The starting design is a 66-residue minibinder that lays two helices and their connecting loop against its target, an endoribonuclease from Gammaproteobacteria. The structures shown here, and every change in binding, come from calculation rather than experiment.

Target sequence: MNKKIIVSPAAPKAIGPYSQAVKCADTLYVSGQIALDPQSMQMVEGIEAQTRQAFANLKAILEEASMSFADIVKLNIYLTDLSHFALINGVMEELFAKPYPARAAIGVSSLPRAALVEVDAIAVAAC

Starting binder sequence: GLLTIPFARGPSLEYLMASSAYERAFLERNGRSREALRELRRKLAYIRAVAEKAYEAGKESVTIEV

The predicted pose of the binder on its target:
């Protein structure tokens, strides 16, 4: 086994010293996704739109690795304002089937590019 | 079944909503066995490929047999 670098043209290109995701055996480690539109590389506006766009970017990367939301075992969510937690739950209920992935959701002082939300994930295909 | 994806709000968001609804329904009907998950992944890859090709061709929507 070696690391396989995942590059999805349907997600924001990596613009620094990181990969969109790295796959090792059947495990995928996905870098934090903020709400950049993958074509324009511009941030969408508003917490709901940003949440949906961040998950769309995550989904594109998962599918490039031949995985889906159902393969996520751990999801981390970072918010600059935890008052939006209920909105995050609502969006996740629309996007994920039960049982839901393990999750942490935490407040942070700031995120790259003044993002309101960032998500990262670990997915495992072998089960 | 048929899955229709409009492109009015851009392909990223519309794909997210349609494919996630499909994924949730698939898992509810078929469970999460290794075989079911492999089939789901193949279906999602197919759906993305067809949707992306239709969007690149300038279509306003696409209907996909799933």
């Amino acid at each position: 086994m070696n690391k396989k670098i995942i590059v999805s043209p349907a997600a924001p290109k990596a613009i620094g010293p990181y990969s969109q995701a790295v796959k090792c055996a059947d495990t995928l480690y996905v870098s934090g996704q903020i709400a950049l539109d993958p074509q324009s590389m511009q941030m969408v506006e508003g917490i709901e739109a940003q949440t949906r766009q961040a998950f769309a970017n995550l989904k594109a990367i998962l599918e490039e690795a031949s995985m889906s939301f159902a393969d996520i075992v751990k999801l981390n969510i970072y918010l600059t304002d935890l008052s939006h937690f209920a909105l995050i739950n609502g969006v996740m209920e629309e996007l994920f089937a039960k049982p839901y992935p393990a999750r942490a959701a935490i407040g942070v002082s700031s995120l790259p590019r003044a993002a309101l939300v960032e998500v990262d994930a670990i997915a495992v295909a072998a089960c | 079944g048929l899955l229709t994806i409009p492109f009015a709000r851009g392909p990223s968001l519309e794909y997210l909503m349609a494919s996630s609804a499909y994924e949730r329904a698939f898992l509810e009907r078929n469970g999460r066995s290794r075989e079911a998950l492999r089939e789901l992944r193949r279906k999602l890859a197919y759906i993305r490929a067809v949707a992306e090709k239709a969007y690149e061709a300038g279509k306003e929507s696409v209907t996909i047999e799933v």

On the binder's first helix, Leu16 rests among the target's Arg52, Phe55, Ala56, Lys59, Phe69 and Leu95. Further along, Glu23 pairs with the target's Lys59, and Arg24 lies across target residues 94 to 97. From the binder's second helix, Arg41 and Arg48 form salt bridges with the target's Asp71 and Glu63, respectively. All mutations are in the binder, and each trial is built on and compared with the best design so far.

Trial 1 combines Glu23Met with Leu37Tyr and gives a large predicted loss. Glu23 has a salt bridge to the target's Lys59 and hydrogen bonds to Ser68 and the backbone of Phe69 and Ala70. Methionine replaces these with nonpolar contact, while Tyr37, on the second helix, settles against the target's Ala70 and Ala126. Losing the polar network is the likelier cause, though the mutations are not separated.

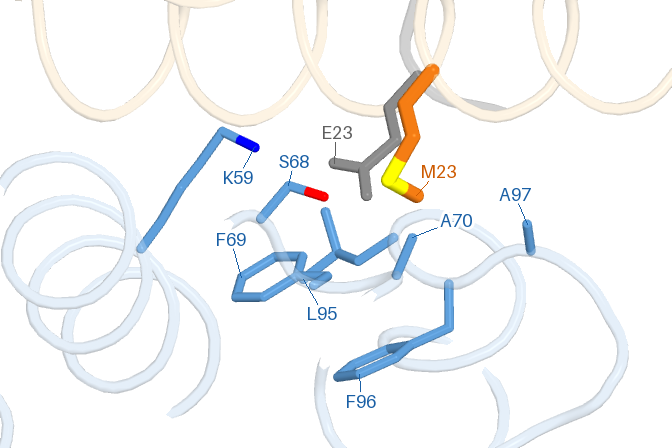
Glu23Met near the target's Lys59, Ser68, Phe69 and Ala70, with the old side chain gray, the new one orange and target residues blue. Here and below, any dashes link polar atoms that lie close in one sampled model; the description keeps to bonds found in a majority of the models.

In trial 2, Leu37Arg and Ala49Lys are favored by the calculation. Leu37 only grazes the target, whereas arginine forms a salt bridge with the target's Asp71 and hydrogen bonds to the backbone of Ala125 and Cys127. A long, positive side chain suits this acidic spot. Position 49 has no stable contact before or after, so Arg37 is the probable source of the gain. Both mutations are carried forward.

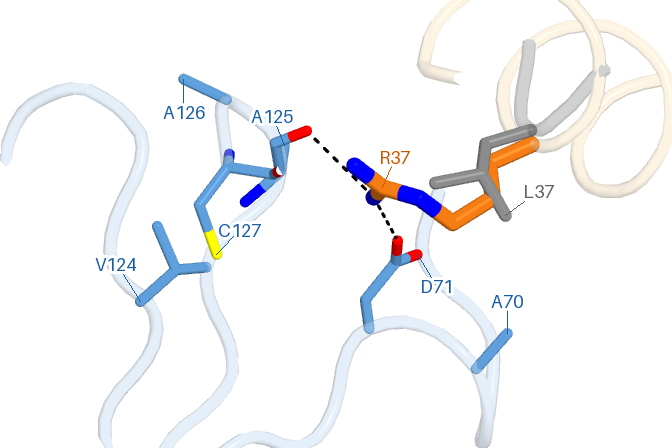
Leu37Arg beside the target's Ala70, Asp71 and residues 124 to 127.

Trial 3 introduces Ser12Asp and Lys53Ala, and predicted affinity decreases. Ser12, near the start of the first helix, touches the target only lightly in the best design so far. Aspartate meets the target's Pro38 and hydrogen-bonds to Gln53, but also comes close to the target's Asp37, where like charges may repel. Binder position 53 stays clear of the interface.

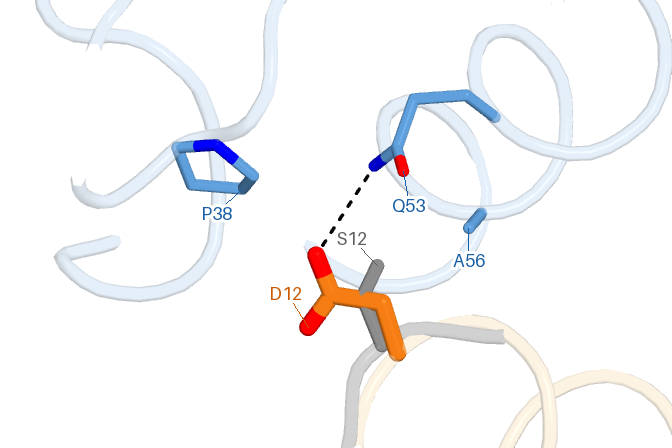
Ser12Asp with the target's Pro38, Gln53 and Ala56.

Ala8Thr and Ser12Asp, in trial 4, are predicted to be harmful. Position 8, in a binder loop, has no lasting target contact as either residue. Asp12 makes the same contacts as in trial 3, again near the target's Asp37.

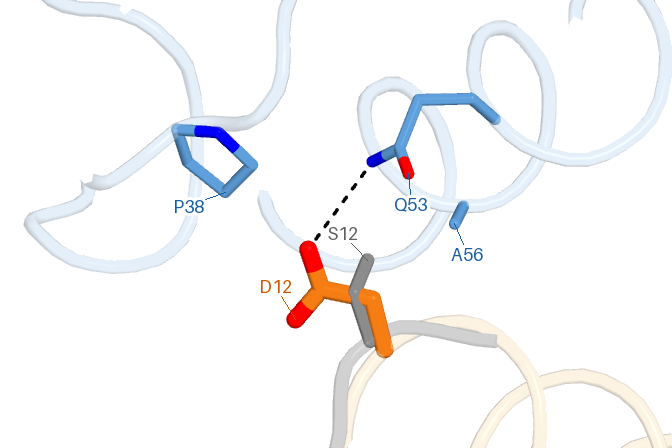
Ser12Asp next to the target's Pro38, Gln53 and Ala56.

Trial 5 pairs Ser12Asp with Glu60Lys, for a predicted loss. Binder position 60 is another loop site away from the target, and Asp12 still approaches the target's Asp37. The binder's Arg32 and Arg37 also lose contact with the target's Ala70. Three different partners with the same result suggest that the aspartate is costly when placed this way.

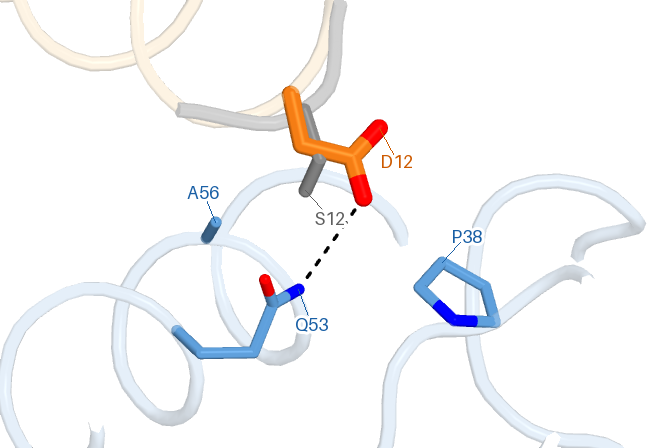
Position 12 before and after Ser12Asp, alongside the target's Pro38, Gln53 and Ala56.

With Ser12Asp and Arg24Gln in trial 6, predicted affinity decreases sharply. Asp12 sits as before. Glutamine keeps Arg24's hydrogen bond to the backbone of the target's Glu94, but it is shorter, uncharged and no longer lies against Glu94 and Leu95. Because the drop exceeds those of the earlier Ser12Asp trials, arginine's reach or charge probably matters here.

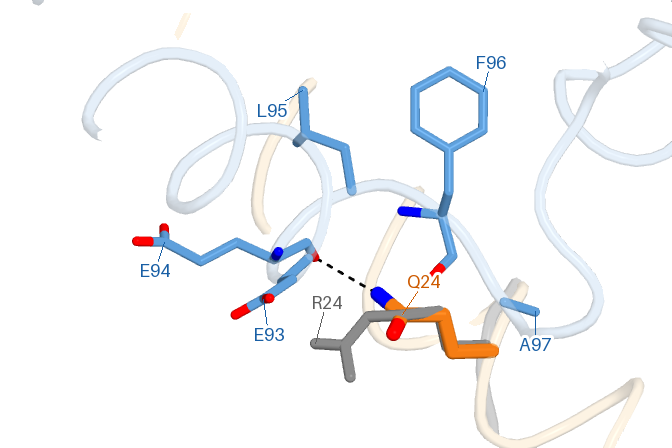
Arg24Gln against target residues Glu93 to Ala97.

Trial 7, Tyr15Lys with Glu23Tyr, is strongly disfavored by the calculation. The variant cannot be placed on the target with confidence, so its contacts are unknown. It gives up Glu23's polar network and Tyr15, which lies against the target's Lys59 and hydrogen-bonds to Glu63. Either change could be responsible.

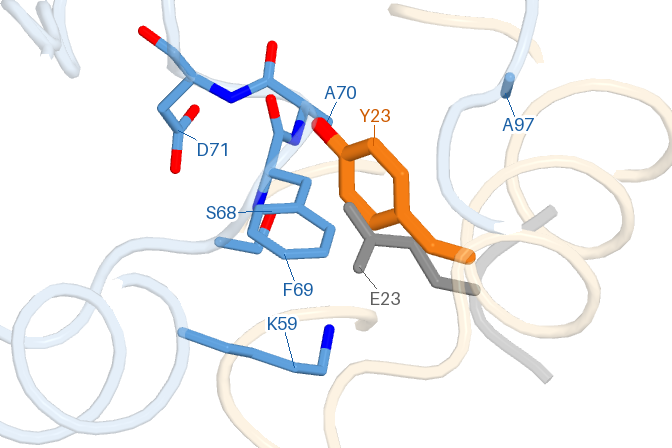
Glu23Tyr, laid onto the earlier design's pose, near the target's Lys59 and Ser68 to Asp71.

Leu16Phe and Arg48Asn bring a large predicted loss in trial 8. Phenylalanine occupies much of the leucine's site but loses the target's Arg52, and the binder's Leu13, Tyr15 and Ser20 each shed a contact, as though the ring displaces the helix. Asn48 is neutral and short, leaving neither the salt bridge to the target's Glu63 nor the contact with Ala60.

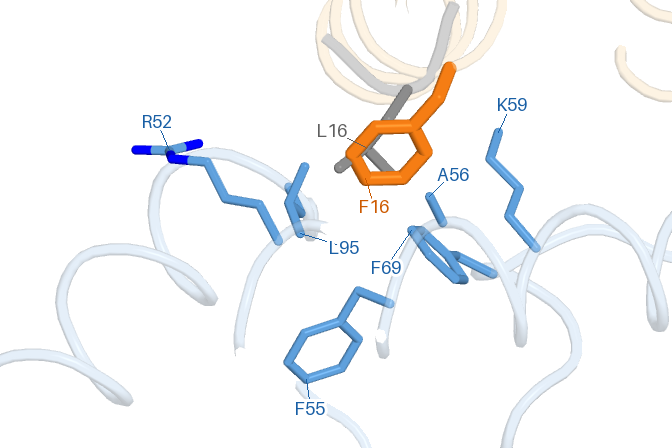
Leu16Phe among the target's Arg52, Phe55, Ala56, Lys59, Phe69 and Leu95.

Trial 9 makes Pro11Phe and Ser12Asp, and predicted affinity increases. Asp12 again touches the target's Pro38 and hydrogen-bonds to Gln53, now without the close approach to Asp37. The binder's Ser19 and Ser20 gain hydrogen bonds to the target's Lys59. Position 11 has no stable target contact as either residue, so replacing the proline may act indirectly, by adjusting how the helix sits. Neither mutation is tested alone, and both are carried forward.

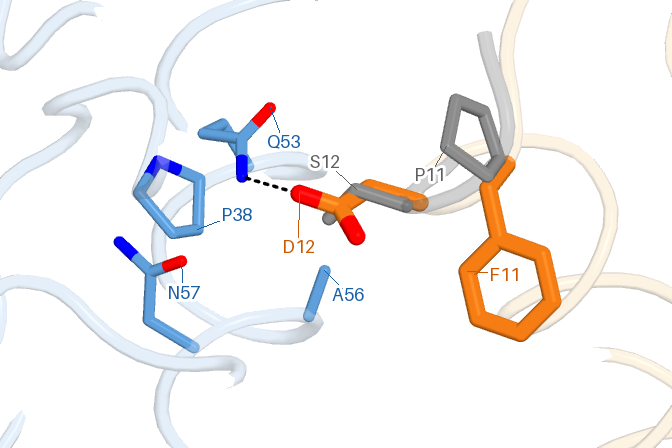
Pro11Phe and Ser12Asp near the target's Pro38, Gln53, Ala56 and Asn57.

In trial 10, Glu23Ile and Arg41Lys are predicted to be very harmful. No reliable binding arrangement emerges. Isoleucine cannot supply Glu23's charge or hydrogen bonds. Lysine stays positive but lacks the guanidinium group with which Arg41 engages both the target's Asp71 and the Ala125 backbone. The share of each is unresolved.

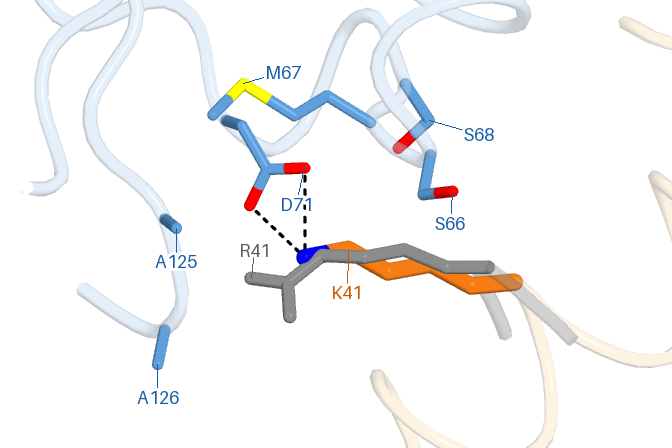
Arg41Lys beside the target's Ser66, Met67, Ser68, Asp71 and Ala125.

Arg32Leu and Arg34Leu, in trial 11, leave predicted affinity essentially unchanged. In the connecting loop, Leu32 keeps contact with the target's Pro99 but drops arginine's hydrogen bonds to the backbone of target residues 97 to 99. Leu34 rests on the target's Ala126 as Arg34 does. Those hydrogen bonds may add little, perhaps because water can replace them. The mutations are not retained.

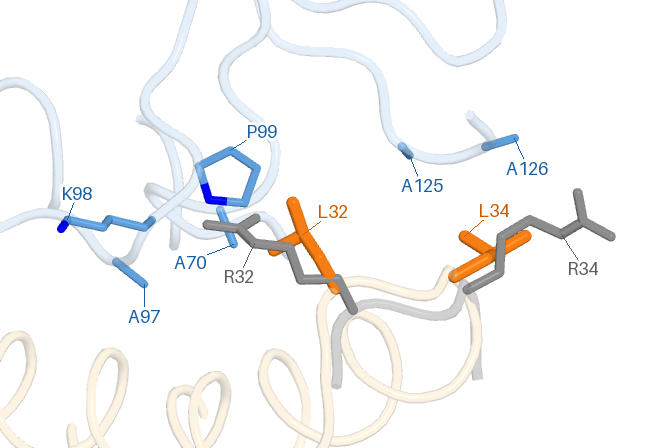
Arg32Leu and Arg34Leu with the target's Ala97, Lys98, Pro99 and Ala126.

Trial 12 tests Arg34Gln with Arg41Tyr, which the calculation disfavors. Gln34 preserves the contact with the target's Ala126. Tyr41 lies along target residues 66 to 68 and hydrogen-bonds to Asp71, but the salt bridge is gone, and both it and the binder's Arg37 now lack a bond to the target's Ala125 backbone. A neutral ring appears to be an incomplete substitute for arginine.

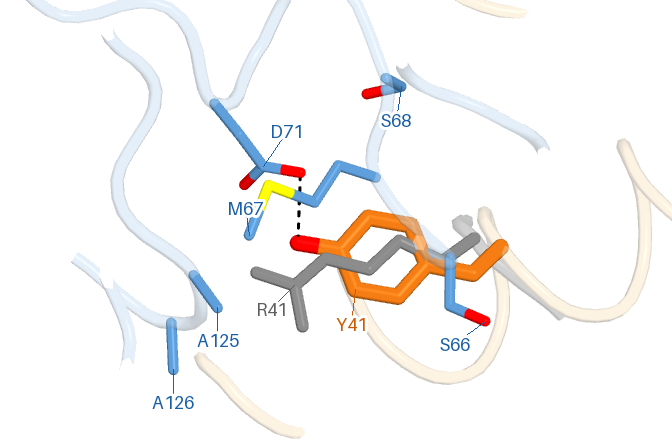
Arg41Tyr near the target's Ser66, Met67, Ser68, Asp71 and Ala125.

Glu23Arg and Arg24Leu produce a steep predicted loss in trial 13. The variant's position on the target is too uncertain to assign contacts. Arg23 would put a positive charge where the target offers Lys59 and backbone NH groups, all better matched by a carboxylate. Leu24 cannot hydrogen-bond to the target's Glu94 backbone through its side chain.

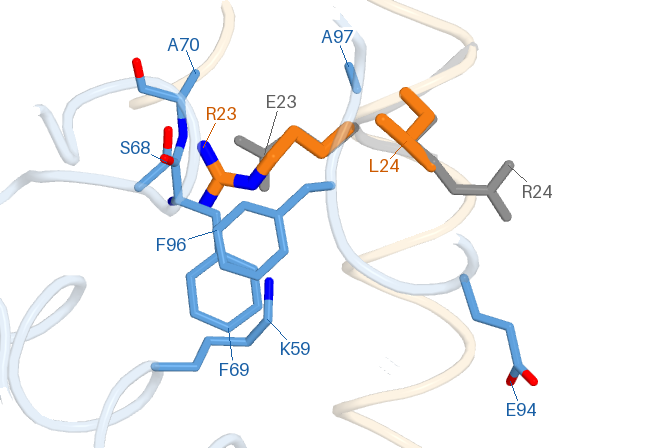
Glu23Arg and Arg24Leu, laid onto the earlier design's pose, near the target's Lys59, Phe69, Glu94 and Phe96.

For Leu16Ile and Leu27Phe in trial 14, predicted affinity falls substantially. Isoleucine, which branches closer to the backbone, keeps the hydrophobic contacts but loses the target's Arg52 and Lys59. Phe27, further along the first helix, touches the same target residues as leucine, Ala70 and Ala97. The binder's Glu23 loses hydrogen bonds to the target's Ser68 and Phe69, suggesting that one or both new shapes unsettle the helix.

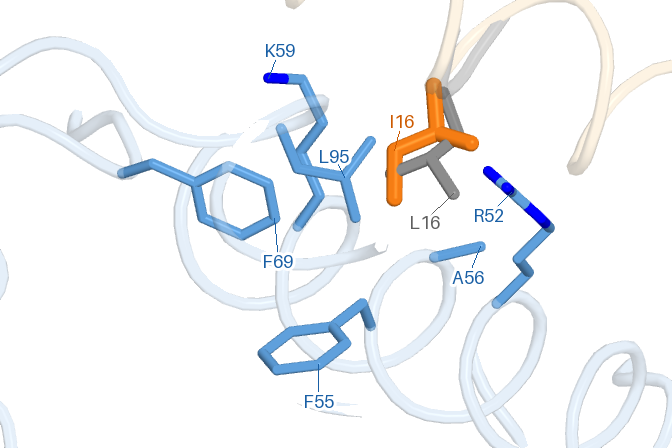
Leu16Ile among the target's Arg52, Phe55, Ala56, Lys59, Phe69 and Leu95.

Trial 15 combines Asp12His with Arg41Gln and is heavily disfavored by the calculation. His12 stays against the target's Pro38 but loses the hydrogen bond to Gln53. Gln41 bonds to the target's Ser68 and the Met67 backbone in place of Asp71 and Ala125. As with tyrosine, neutral hydrogen bonds may not repay the lost salt bridge, although His12 could share the cost.

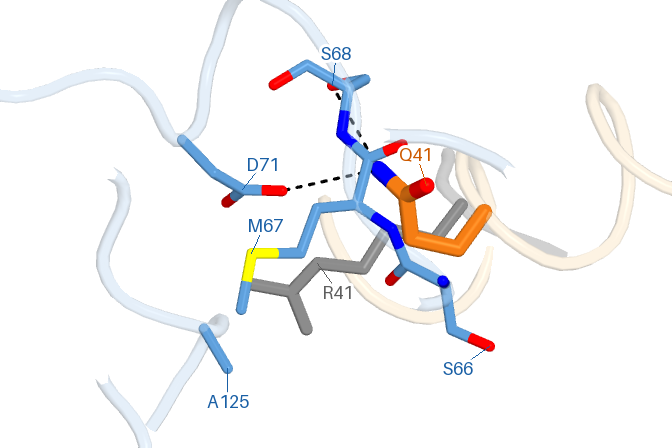
Arg41Gln with the target's Ser66, Met67, Ser68, Asp71 and Ala125.

In trial 16, Leu16Gln and Arg34Met give a large predicted loss. Gln16 hydrogen-bonds to the backbone of the target's Arg52 but withdraws from Phe55, Ala56 and Phe69, and the binder's Glu23 loses its salt bridge. Met34 still rests on the target's Ala126. A polar amide in a largely hydrophobic site is the more plausible explanation.

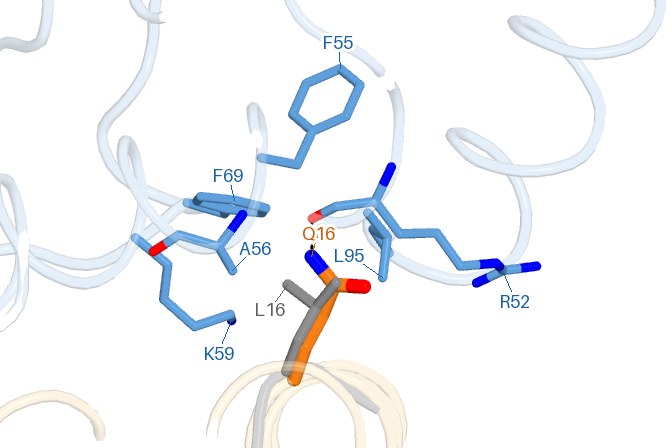
Leu16Gln among the target's Arg52, Phe55, Ala56, Lys59, Phe69 and Leu95.

Leu44Glu and Glu52Asp, both on the second helix, are predicted to be harmful in trial 17. Leu44 only brushes the target, while glutamate gains a salt bridge to the target's Lys59 but sits near the like-charged Glu63. The binder's Ser19 and Ser20 lose their bonds to that lysine, and Glu23 loses its bond to the target's Ser68. Asp52 gives up a faint contact with the target's Ala10. The new salt bridge seems to compete with existing interactions.

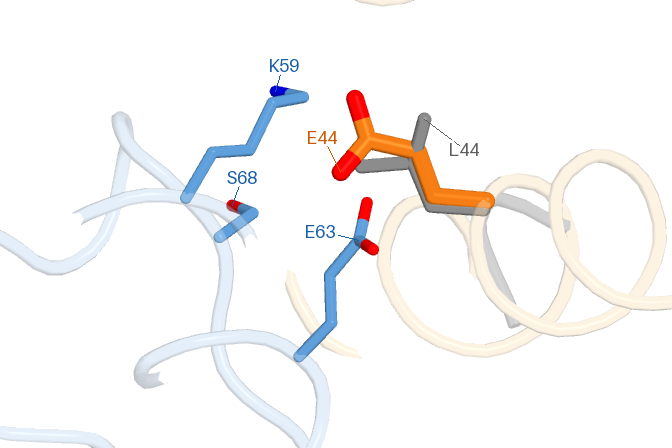
Leu44Glu near the target's Lys59, Glu63 and Ser68.

The best design overall is that of trial 9, carrying Pro11Phe, Ser12Asp, Leu37Arg and Ala49Lys. It is strongly favored over the start by the calculation, and its interface is modelled with confidence.

Final binder sequence: GLLTIPFARGFDLEYLMASSAYERAFLERNGRSREARRELRRKLAYIRKVAEKAYEAGKESVTIEV

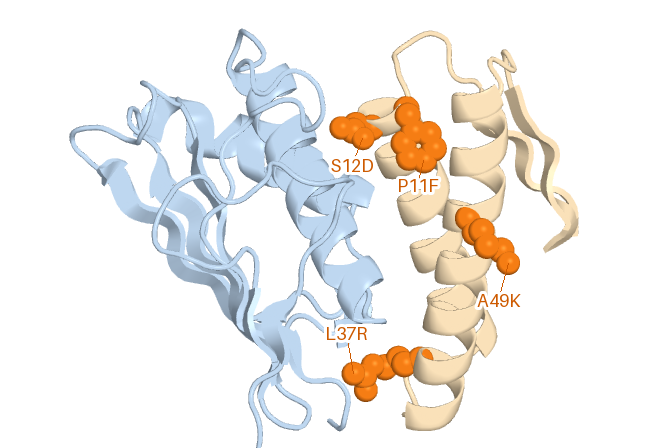
The final complex, with the target pale blue, the binder pale orange and side chains that differ from the start as orange spheres.

Because the mutations come in pairs, the lessons for single positions are inferences. The predictions favor leucine at binder position 16, in the hydrophobic site around the target's Phe55, Phe69 and Leu95; variants with an aromatic, beta-branched or polar residue there all fare much worse. They favor glutamate at position 23, where a carboxylate can meet the target's Lys59, Ser68 and nearby backbone together, over nonpolar, aromatic or positive replacements. Arginine is preferred at binder positions 37 and 41, facing the target's Asp71 and C-terminal backbone, and at position 24, beside the target's Glu94. Tyr15 and Arg48, which engage the target's Glu63, also appear worth keeping, on thinner evidence.

Binder positions 32 and 34 look more tolerant. The predictions disfavor added negative charge close to the target's own acidic residues, even when it brings a new bond: the variant with Glu44 near the target's Glu63 loses ground, and Asp12 is favored only alongside Phe11, where it stays clear of the target's Asp37.